A binder to this site on the ATP-dependent Clp protease adapter protein ClpS faces a mixed chemical problem. The mostly helical surface presents greasy methionine and leucine side chains beside charged glutamates, a histidine and asparagines. An antibody has to cover the former without stranding the latter away from water or a hydrogen-bonding partner.

Target sequence: MVMVVNTSSPSPGGAAVIEKQSERVRKRSPRYKVLLHNDPVNTMEYVVTTLQQVVPQLSEQDAMAVMLEAHNTGVGLVIVCDLEPAEFYCETLKAKGLTSTLEPES

Starting antibody Fv: VH: EVQLVQSGAEVKKPGSSVKVSCKASGGNFRLSIISWVRQAPGQGLEWMGGIFILLDTTNYAQKFQGRVTITADESTSTAYMELSSLRSEDTAVYYCARAIGDPYALDIWGQGTLVTVSS VL: NFMLTQPHSVSESPGKTVTISCTRSSGSISKYNVYWYQQRPGSAPTTVIYRGTNRPSGVPDRFSGSIDSSSNSASLTISGLKTEDEADYYCQSTDDSFKIYVFGGGTKLTVL

Predicted structure:
């Protein structure tokens, strides 16, 4: 009795190609949310100006809206971007005394 | 230091309008949220409306909708409240108030402006 | 729209503790921040509590705020009452839009 568990392989080219394509898709740069959390310590003016200093593509109105969202709901969405810039924004916001976290966009 | 200085007392006749000014110093005026609150003699505080200066949006209490206009002039760091069709029951002290730390806390108050409406 | 209801007056002796209630007519009190103001006669109001429980710098720690979800109310508690605490006290909150402000009717505190 040879119950050879050795290889009942599917078509060698088809399965391997599909898995490699899936791996490349999964390895593309996922997007991350940079979040600002409610801050009972810093002033409205400090939060808004700091958001613009760290994330200069935010308009003054965008930064105001993020700050109000964080105040009113507990968390505001600063920006969605690739991991490396998201880590930079998050760490820089924390270094300036704000509370910030990251999470995957999806 | 953040301060709000209001225009002086006014005596008005019924049917006229009044425009009270509120000059802010200190802080960033564009980031200000300015409210107007009145208090009739012996009565409580009554929110009339407010302006989010950067967003250029105003909101009014329903009681005053159609009679109150709130504006701001960024070049002079001054907010204004205009109340039209004045009646004797509009006799009150009118305050402006501004947030410093918390956007909805009225932390800084002007000194108040007495408006007297009499025939 | 909603209303904030406060007792018209409260009184208590120096050194004692008083609690002033502020009941919200619709919407959960815990969903919205509550602010408290003190107004002495002839003066503009000053903030004594923000966001339900927080004290601004310079406000004595004998002032405290609390939220009670079961009664849909906020409270201002003043312990160790002093004669200078005699004032009118107002609560304030906002609606879902965070654009409309509502004051309570005010509470006259008498320190006897």
């Amino acid at each position: 009795m040879v119950m050879v568990v050795n290889t009942s392989s599917p078509s060698p080219g088809g399965a391997a190609v599909i898995e490699k394509q899936s791996e490349r898709v999964r390895k593309r740069s996922p997007r991350y949310k940079v979040l600002l959390h409610n801050d009972p310590v810093n002033t409205m003016e400090y939060v808004v100006t700091t958001l613009q200093q760290v994330v200069p593509q935010l308009s003054e109105q965008d930064a105001m809206a993020v700050m109000l969202e964080a105040h009113n709901t507990g968390v505001g969405l600063v920006i969605v971007c690739d991991l490396e810039p998201a880590e930079f924004y998050c760490e820089t916001l924390k270094a300036k005394g704000l509370t910030s976290t990251l999470e995957p966009e999806s | 230091e953040v301060q709000l200085v209001q225009s002086g007392a006014e005596v008005k006749k019924p049917g006229s309008s009044v425009k009270v000014s509120c000059k802010a110093s200190g802080g960033n005026f564009r980031l200000s949220i300015i409210s107007w609150v009145r208090q009739a003699p012996g009565q409580g505080l009554e929110w009339m409306g407010g302006i989010f200066i950067l967003l250029d949006t105003t909101n009014y209490a329903q009681k005053f909708q159609g009679r109150v206009t709130i504006t701001a002039d960024e070049s002079t760091s001054t907010a204004y409240m205009e109340l039209s069709s004045l009646r004797s029951e509009d006799t009150a002290v009118y305050y402006c108030a501004r947030a410093i730390g918390d956007p909805y806390a009225l932390d800084i108050w002007g000194q108040g402006t007495l408006v007297t409406v009499s025939s | 729209n909603f209303m904030l209801t406060q007792p018209h007056s409260v009184s208590e002796s120096p050194g004692k503790t008083v609690t002033i209630s502020c009941t919200r007519s619709s919407g959960s009190i815990s969903k919205y921040n509550v602010y408290w103001y003190q107004q002495r006669p002839g003066s503009a109001p000053t903030t004594v509590i923000y966001r339900g429980t927080n004290r601004p710098s310079g406000v004595p720690d004998r002032f405290s705020g609390s939220i009670d979800s079961s009664s849909n109310s906020a409270s201002l508690t003043i312990s160790g009452l002093k004669t200078e605490d005699e004032a009118d006290y107002y609560c304030q909150s906002t609606d879902d839009s965070f654009k409309i402000y509502v004051f309570g009717g005010g509470t006259k505190l008498t320190v006897l």

Every structure and binding effect here was computed by a predictive model, not measured. Antibody residues are marked HC (heavy chain) or LC (light chain), unmarked residues belong to ClpS, and numbering runs sequentially along each chain.

The first variant was HC R98K/A99W. HC Arg98 had formed a salt bridge with Glu45, while HC Ala99 grazed Met44. The pair was disfavored by the calculation relative to the start. No reliable binding arrangement emerged, so contacts could not explain the result, and neither replacement could be blamed alone.

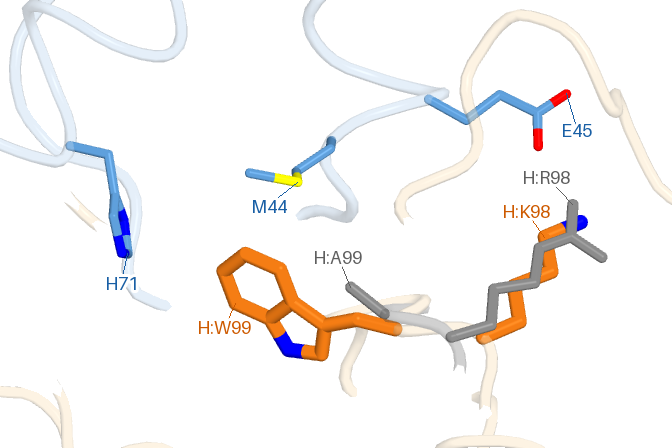
HC R98K/A99W is shown near Met44, Glu45 and His71, with old side chains gray, new ones orange and target residues blue. Throughout, dashed lines are the polar contacts of just the one model drawn; the discussion ignores those that don't recur across predictions.

HC L54V shortened a leucine in the second heavy-chain loop that lay against Glu60, Gln61 and Met64. This variant was far superior by the score and became the best design so far. Valine kept the same partners, so they did not explain the gain, though its compact shape may have fitted the helix more comfortably.

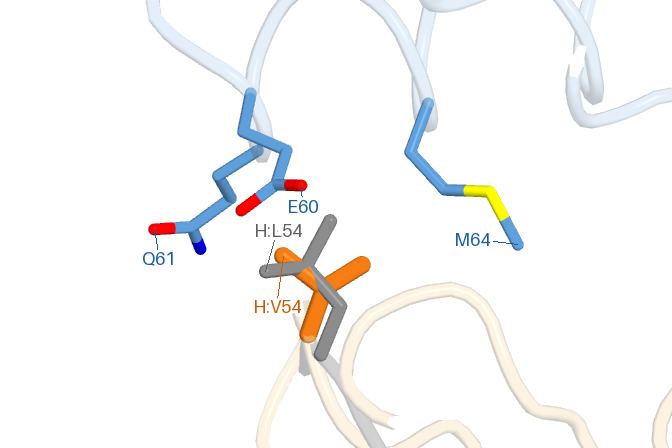
HC L54V is shown with Glu60, Gln61 and Met64.

LC F98G removed the ring that the third light-chain loop rested on Asn72. The calculation disfavored it. Glycine made no lasting target contact, although HC Val54 gained a backbone hydrogen bond to Gln61. Losing the ring's packing surface probably outweighed that addition.

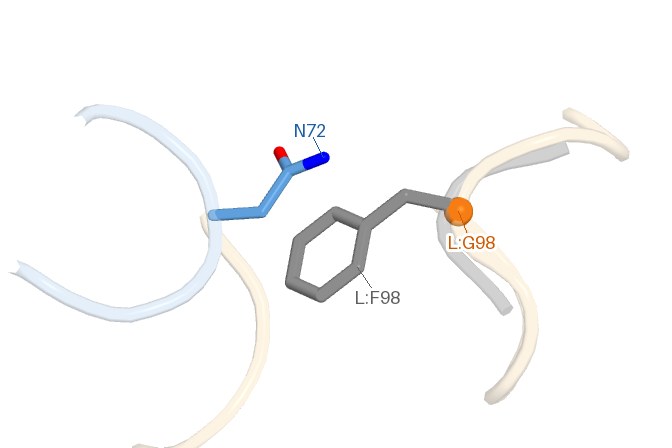
LC F98G appears beside Asn72.

In the third heavy-chain loop, HC I100L replaced an isoleucine that only brushed Thr43 and Met44. The score was essentially unchanged, and isoleucine stayed. Leucine brushed those residues plus Glu45, and LC Asn33 gained a hydrogen bond to His71. Rearranging a lightly engaged side chain at constant size apparently mattered little.

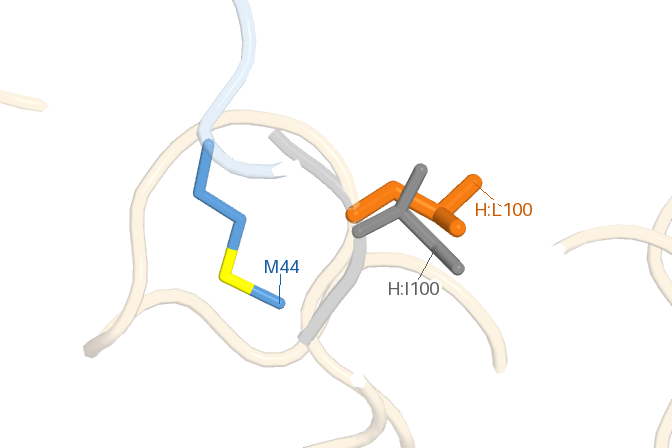
HC I100L appears beside Met44.

Farther along that loop, HC Y104N replaced a tyrosine that leaned on His71 and Asn72 and hydrogen-bonded to the latter. The result was inferior by the score. The new asparagine hydrogen-bonded to His71, and HC Pro103 reached Met67, but these contacts seemingly could not substitute for a broad ring with a polar tip.

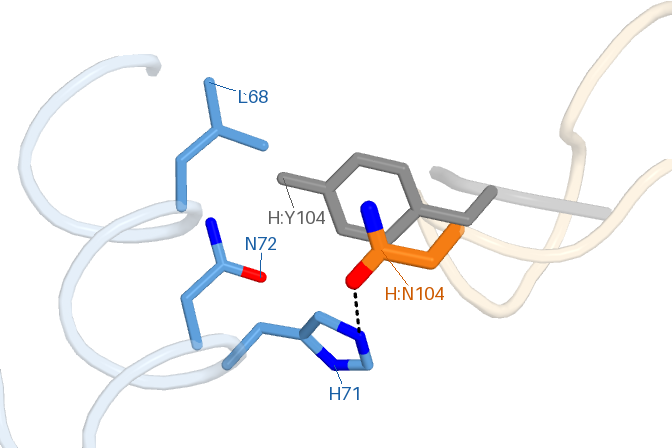
HC Y104N is drawn with Leu68, His71 and Asn72.

HC I100V trimmed a carbon from the isoleucine skimming Thr43 and Met44. The calculation had no real preference, so isoleucine was again retained. Valine made the same faint contacts, suggesting that the extra carbon contributed little.

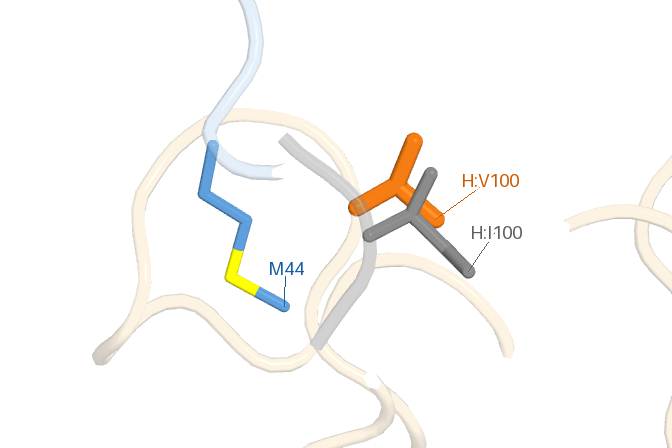
HC I100V is drawn with Met44.

HC F52I exchanged a second-loop phenylalanine resting on Leu68 for a branched aliphatic residue. It was favored by the calculation and joined HC L54V in the best design so far. Isoleucine packed against Met64 instead, while HC Pro103 gained contact with Met67. The smaller side chain may have let both loops settle against these pliable methionines.

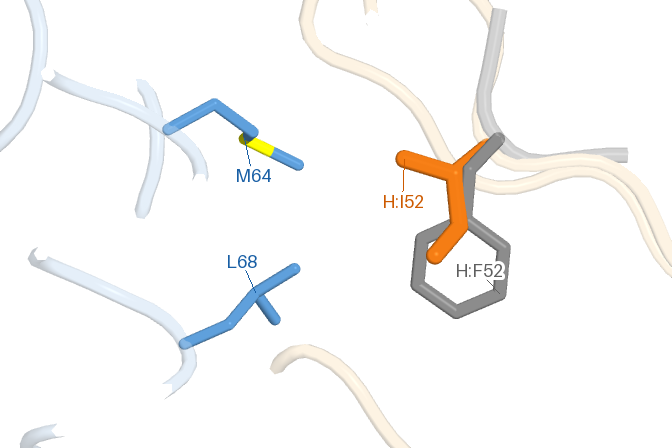
HC F52I is shown with Met64 and Leu68.

LC F98S put a small hydroxyl-bearing residue in place of the ring against Asn72. By the score, it was inferior to the best design so far. Serine both touched Asn72 and hydrogen-bonded to it, so a polar bond here was probably worth less than the aromatic surface given up.

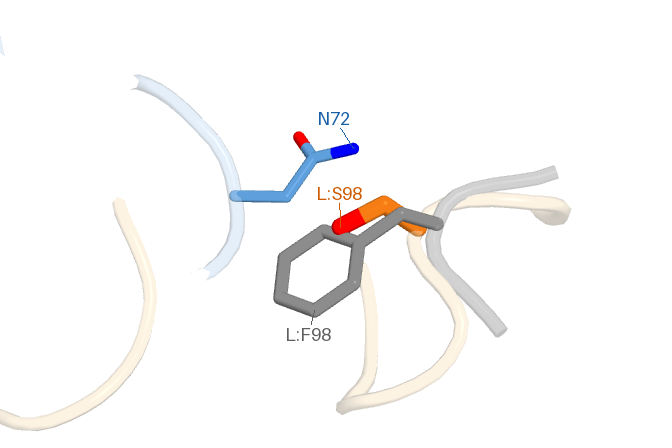
LC F98S is shown next to Asn72.

HC D102S removed a third-loop carboxylate that hydrogen-bonded to His71. The calculation disfavored the replacement. Serine only grazed Met44 and His71, and a new hydrogen bond from LC Asn33 to His71 did not make up the difference. Aspartate's reach and charge likely suited the histidine better.

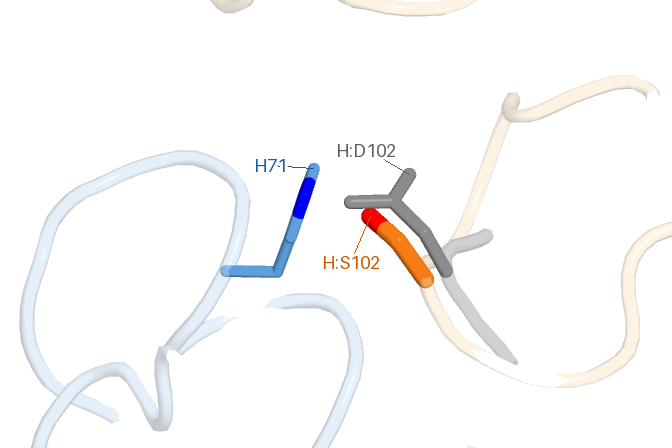
HC D102S is shown next to His71.

LC N33T altered an asparagine in the first light-chain loop that lay just within reach of His71. The variant was neither favored nor disfavored and was not kept. Threonine had no persistent target contact. Elsewhere, HC Asn28 gained a hydrogen bond to Glu60 while LC Arg51 lost its bond to the Asp39 backbone, changes that may have offset each other.

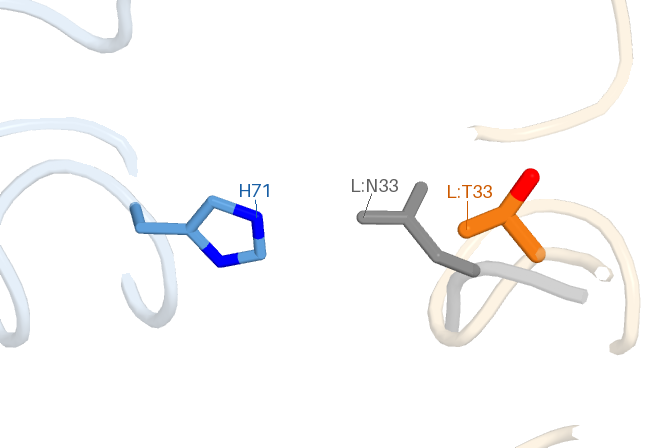
LC N33T appears with His71.

HC I100Y introduced an aromatic ring where isoleucine now lightly touched Thr43, Met44 and Glu45. This was strongly disfavored by the calculation. Tyrosine lay against Met64, and the antibody sat differently on the target, suggesting that the original arrangement could not accommodate the ring.

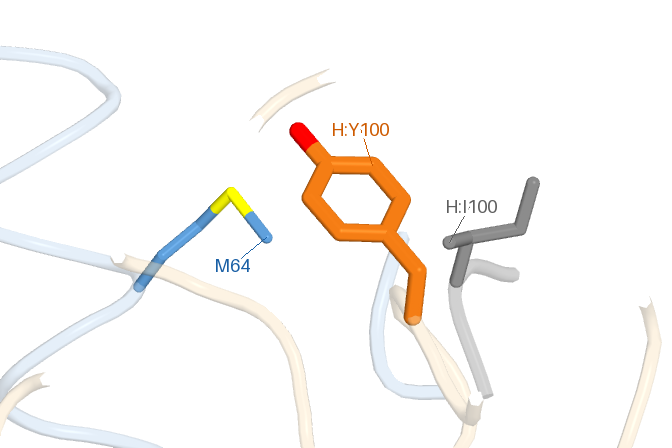
HC I100Y is shown near Met64, with the old binder laid onto the new pose.

HC D102H swapped the aspartate bonded to His71 for a histidine. It proved inferior by the score. The new ring packed against Val41 and did not preserve the hydrogen bond. As with serine, losing the carboxylate's pairing with His71 was the likely cost.

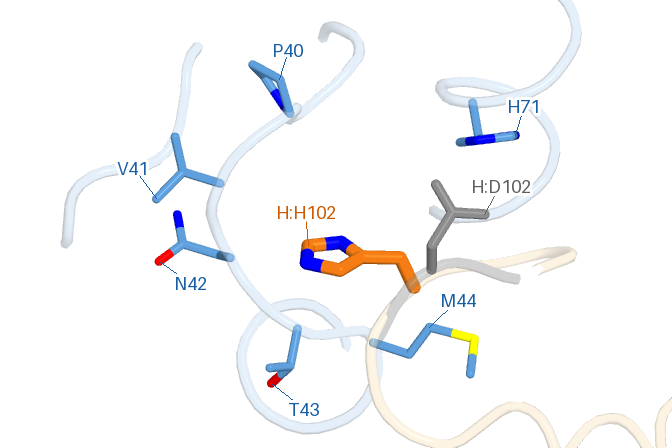
HC D102H is drawn with Pro40, Val41, Asn42, Thr43, Met44 and His71.

HC N28S/I100F changed two lightly engaged residues, HC Asn28 near Glu45 and Glu60, and HC Ile100 near Thr43, Met44 and Glu45. The variant was far inferior by the score. Serine held no steady contact, while phenylalanine met Met64 in an altered binding arrangement. The resemblance to HC I100Y pointed toward the ring, though the replacements were not separated.

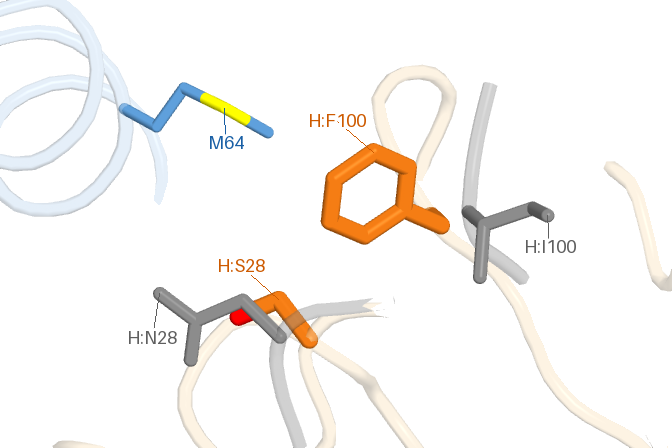
HC N28S/I100F is shown with Met64, the old binder overlaid on the new pose.

HC I100F/LC F98N combined the same replacement of the isoleucine bordering Thr43, Met44 and Glu45 with removal of the ring on Asn72. The calculation heavily disfavored the combination. HC Phe100 again reached Met64 with the antibody repositioned, and LC Asn98 found no stable partner. Either change could have hurt, but repositioning had now accompanied every aromatic residue tried at HC position 100.

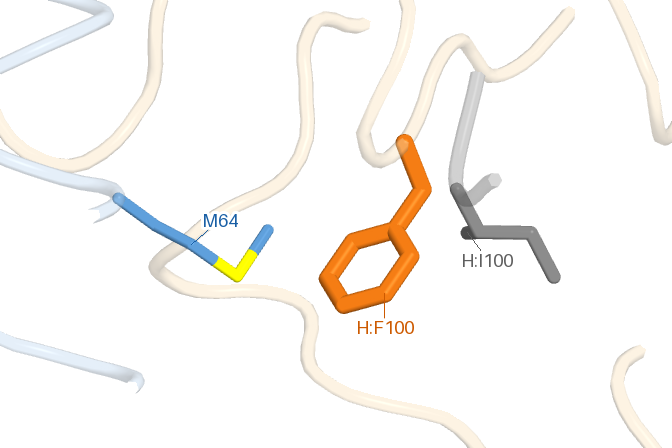
HC I100F is shown near Met64, with the old binder superimposed on the new pose.

LC R51H shortened a second-loop arginine that lay on Pro40 and hydrogen-bonded to His71 and the Asp39 backbone. The score was about level, and arginine remained. Histidine kept only the Pro40 contact, while HC Asp102 gained packing against His71. The arginine's bonds may have been worth little, or the new packing may have compensated.

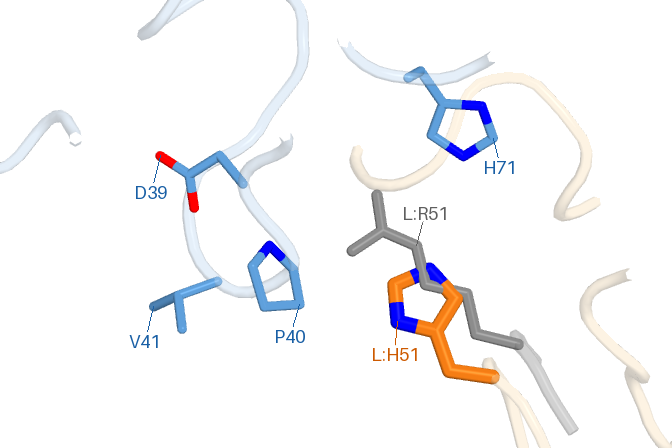
LC R51H appears with Asp39, Pro40, Val41 and His71.

HC L31K/L55Q made two hydrophobic positions polar. HC Leu31 had nestled against Glu45, Val48 and Glu60, and HC Leu55 against Gln61 and Met64. By the score, the pair was inferior by a wide margin. Lysine added Thr49 contact and a salt bridge to Glu60, while glutamine stayed against Gln61 and hydrogen-bonded to its backbone. However, HC positions 33, 52 and 55 all lost their packing on Met64. Polar bonds must repay the cost of shedding water, and these probably could not also cover the lost hydrophobic contact.

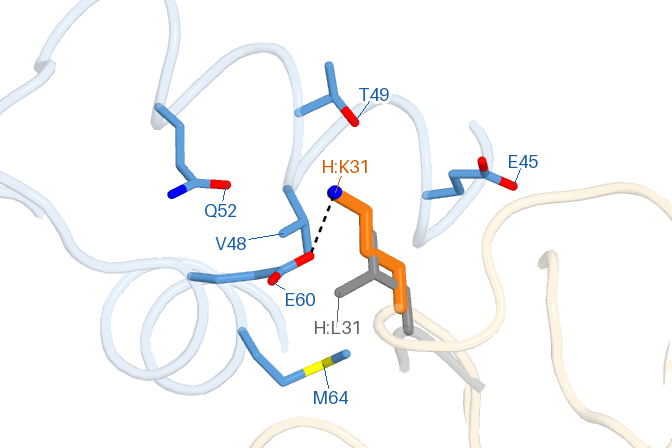
HC L31K is drawn with Glu45, Val48, Thr49, Gln52, Glu60 and Met64.

HC A99P/LC F98Y replaced the alanine grazing Met44 and added a hydroxyl to the ring on Asn72. The calculation favored the pair, and both were kept. Proline packed against Met44, while tyrosine preserved the Asn72 contact and hydrogen-bonded to its backbone. His71 also gained packing from HC Asp102 and a hydrogen bond from LC Asn33. Proline may have stiffened its loop while tyrosine added a polar anchor, but neither could be credited alone.

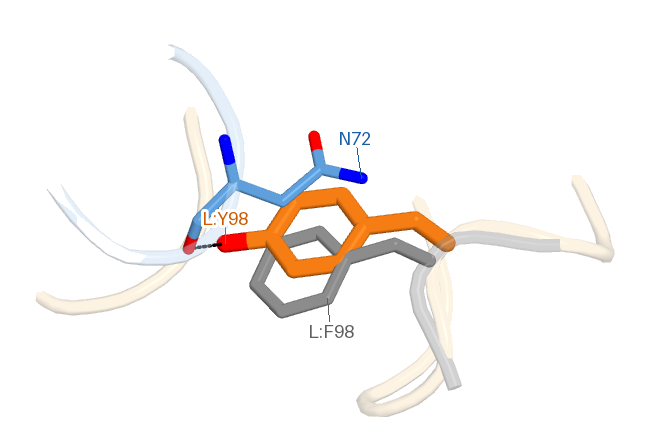
LC F98Y is drawn beside Asn72.

The best design overall carried HC F52I/L54V/A99P and LC F98Y. It was far superior to the start by the score, with a confidently predicted interface.

Final design: VH: EVQLVQSGAEVKKPGSSVKVSCKASGGNFRLSIISWVRQAPGQGLEWMGGIIIVLDTTNYAQKFQGRVTITADESTSTAYMELSSLRSEDTAVYYCARPIGDPYALDIWGQGTLVTVSS VL: NFMLTQPHSVSESPGKTVTISCTRSSGSISKYNVYWYQQRPGSAPTTVIYRGTNRPSGVPDRFSGSIDSSSNSASLTISGLKTEDEADYYCQSTDDSYKIYVFGGGTKLTVL

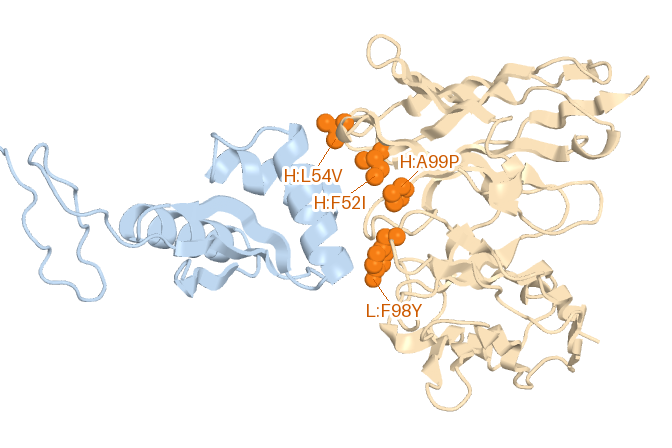
The whole final complex is shown with the target pale blue, the binder pale orange and side chains that differ from the start as orange spheres.

The predictions favored a binder that covered the target's methionines with compact nonpolar side chains. HC Ile33, Ile52, Val54 and Leu55 gathered around the target's Met64, while HC Ile33, Pro99 and Pro103 met its Met44, whose backbone bonded to that of HC Gly101. Nearby, HC Leu31 covered Val48 and HC Arg30 paired with Glu60. At His71 and Asn72, the preference was for aspartate at HC 102 and aromatic rings at HC 104 and LC 98. LC positions 33 and 51 tolerated the replacements tried.

For predicted affinity, HC 100 was best left aliphatic and modest in size. The things to avoid were an aromatic ring there, small residues in place of the rings on Asn72, and new polar bonds bought at the expense of packing around Met64.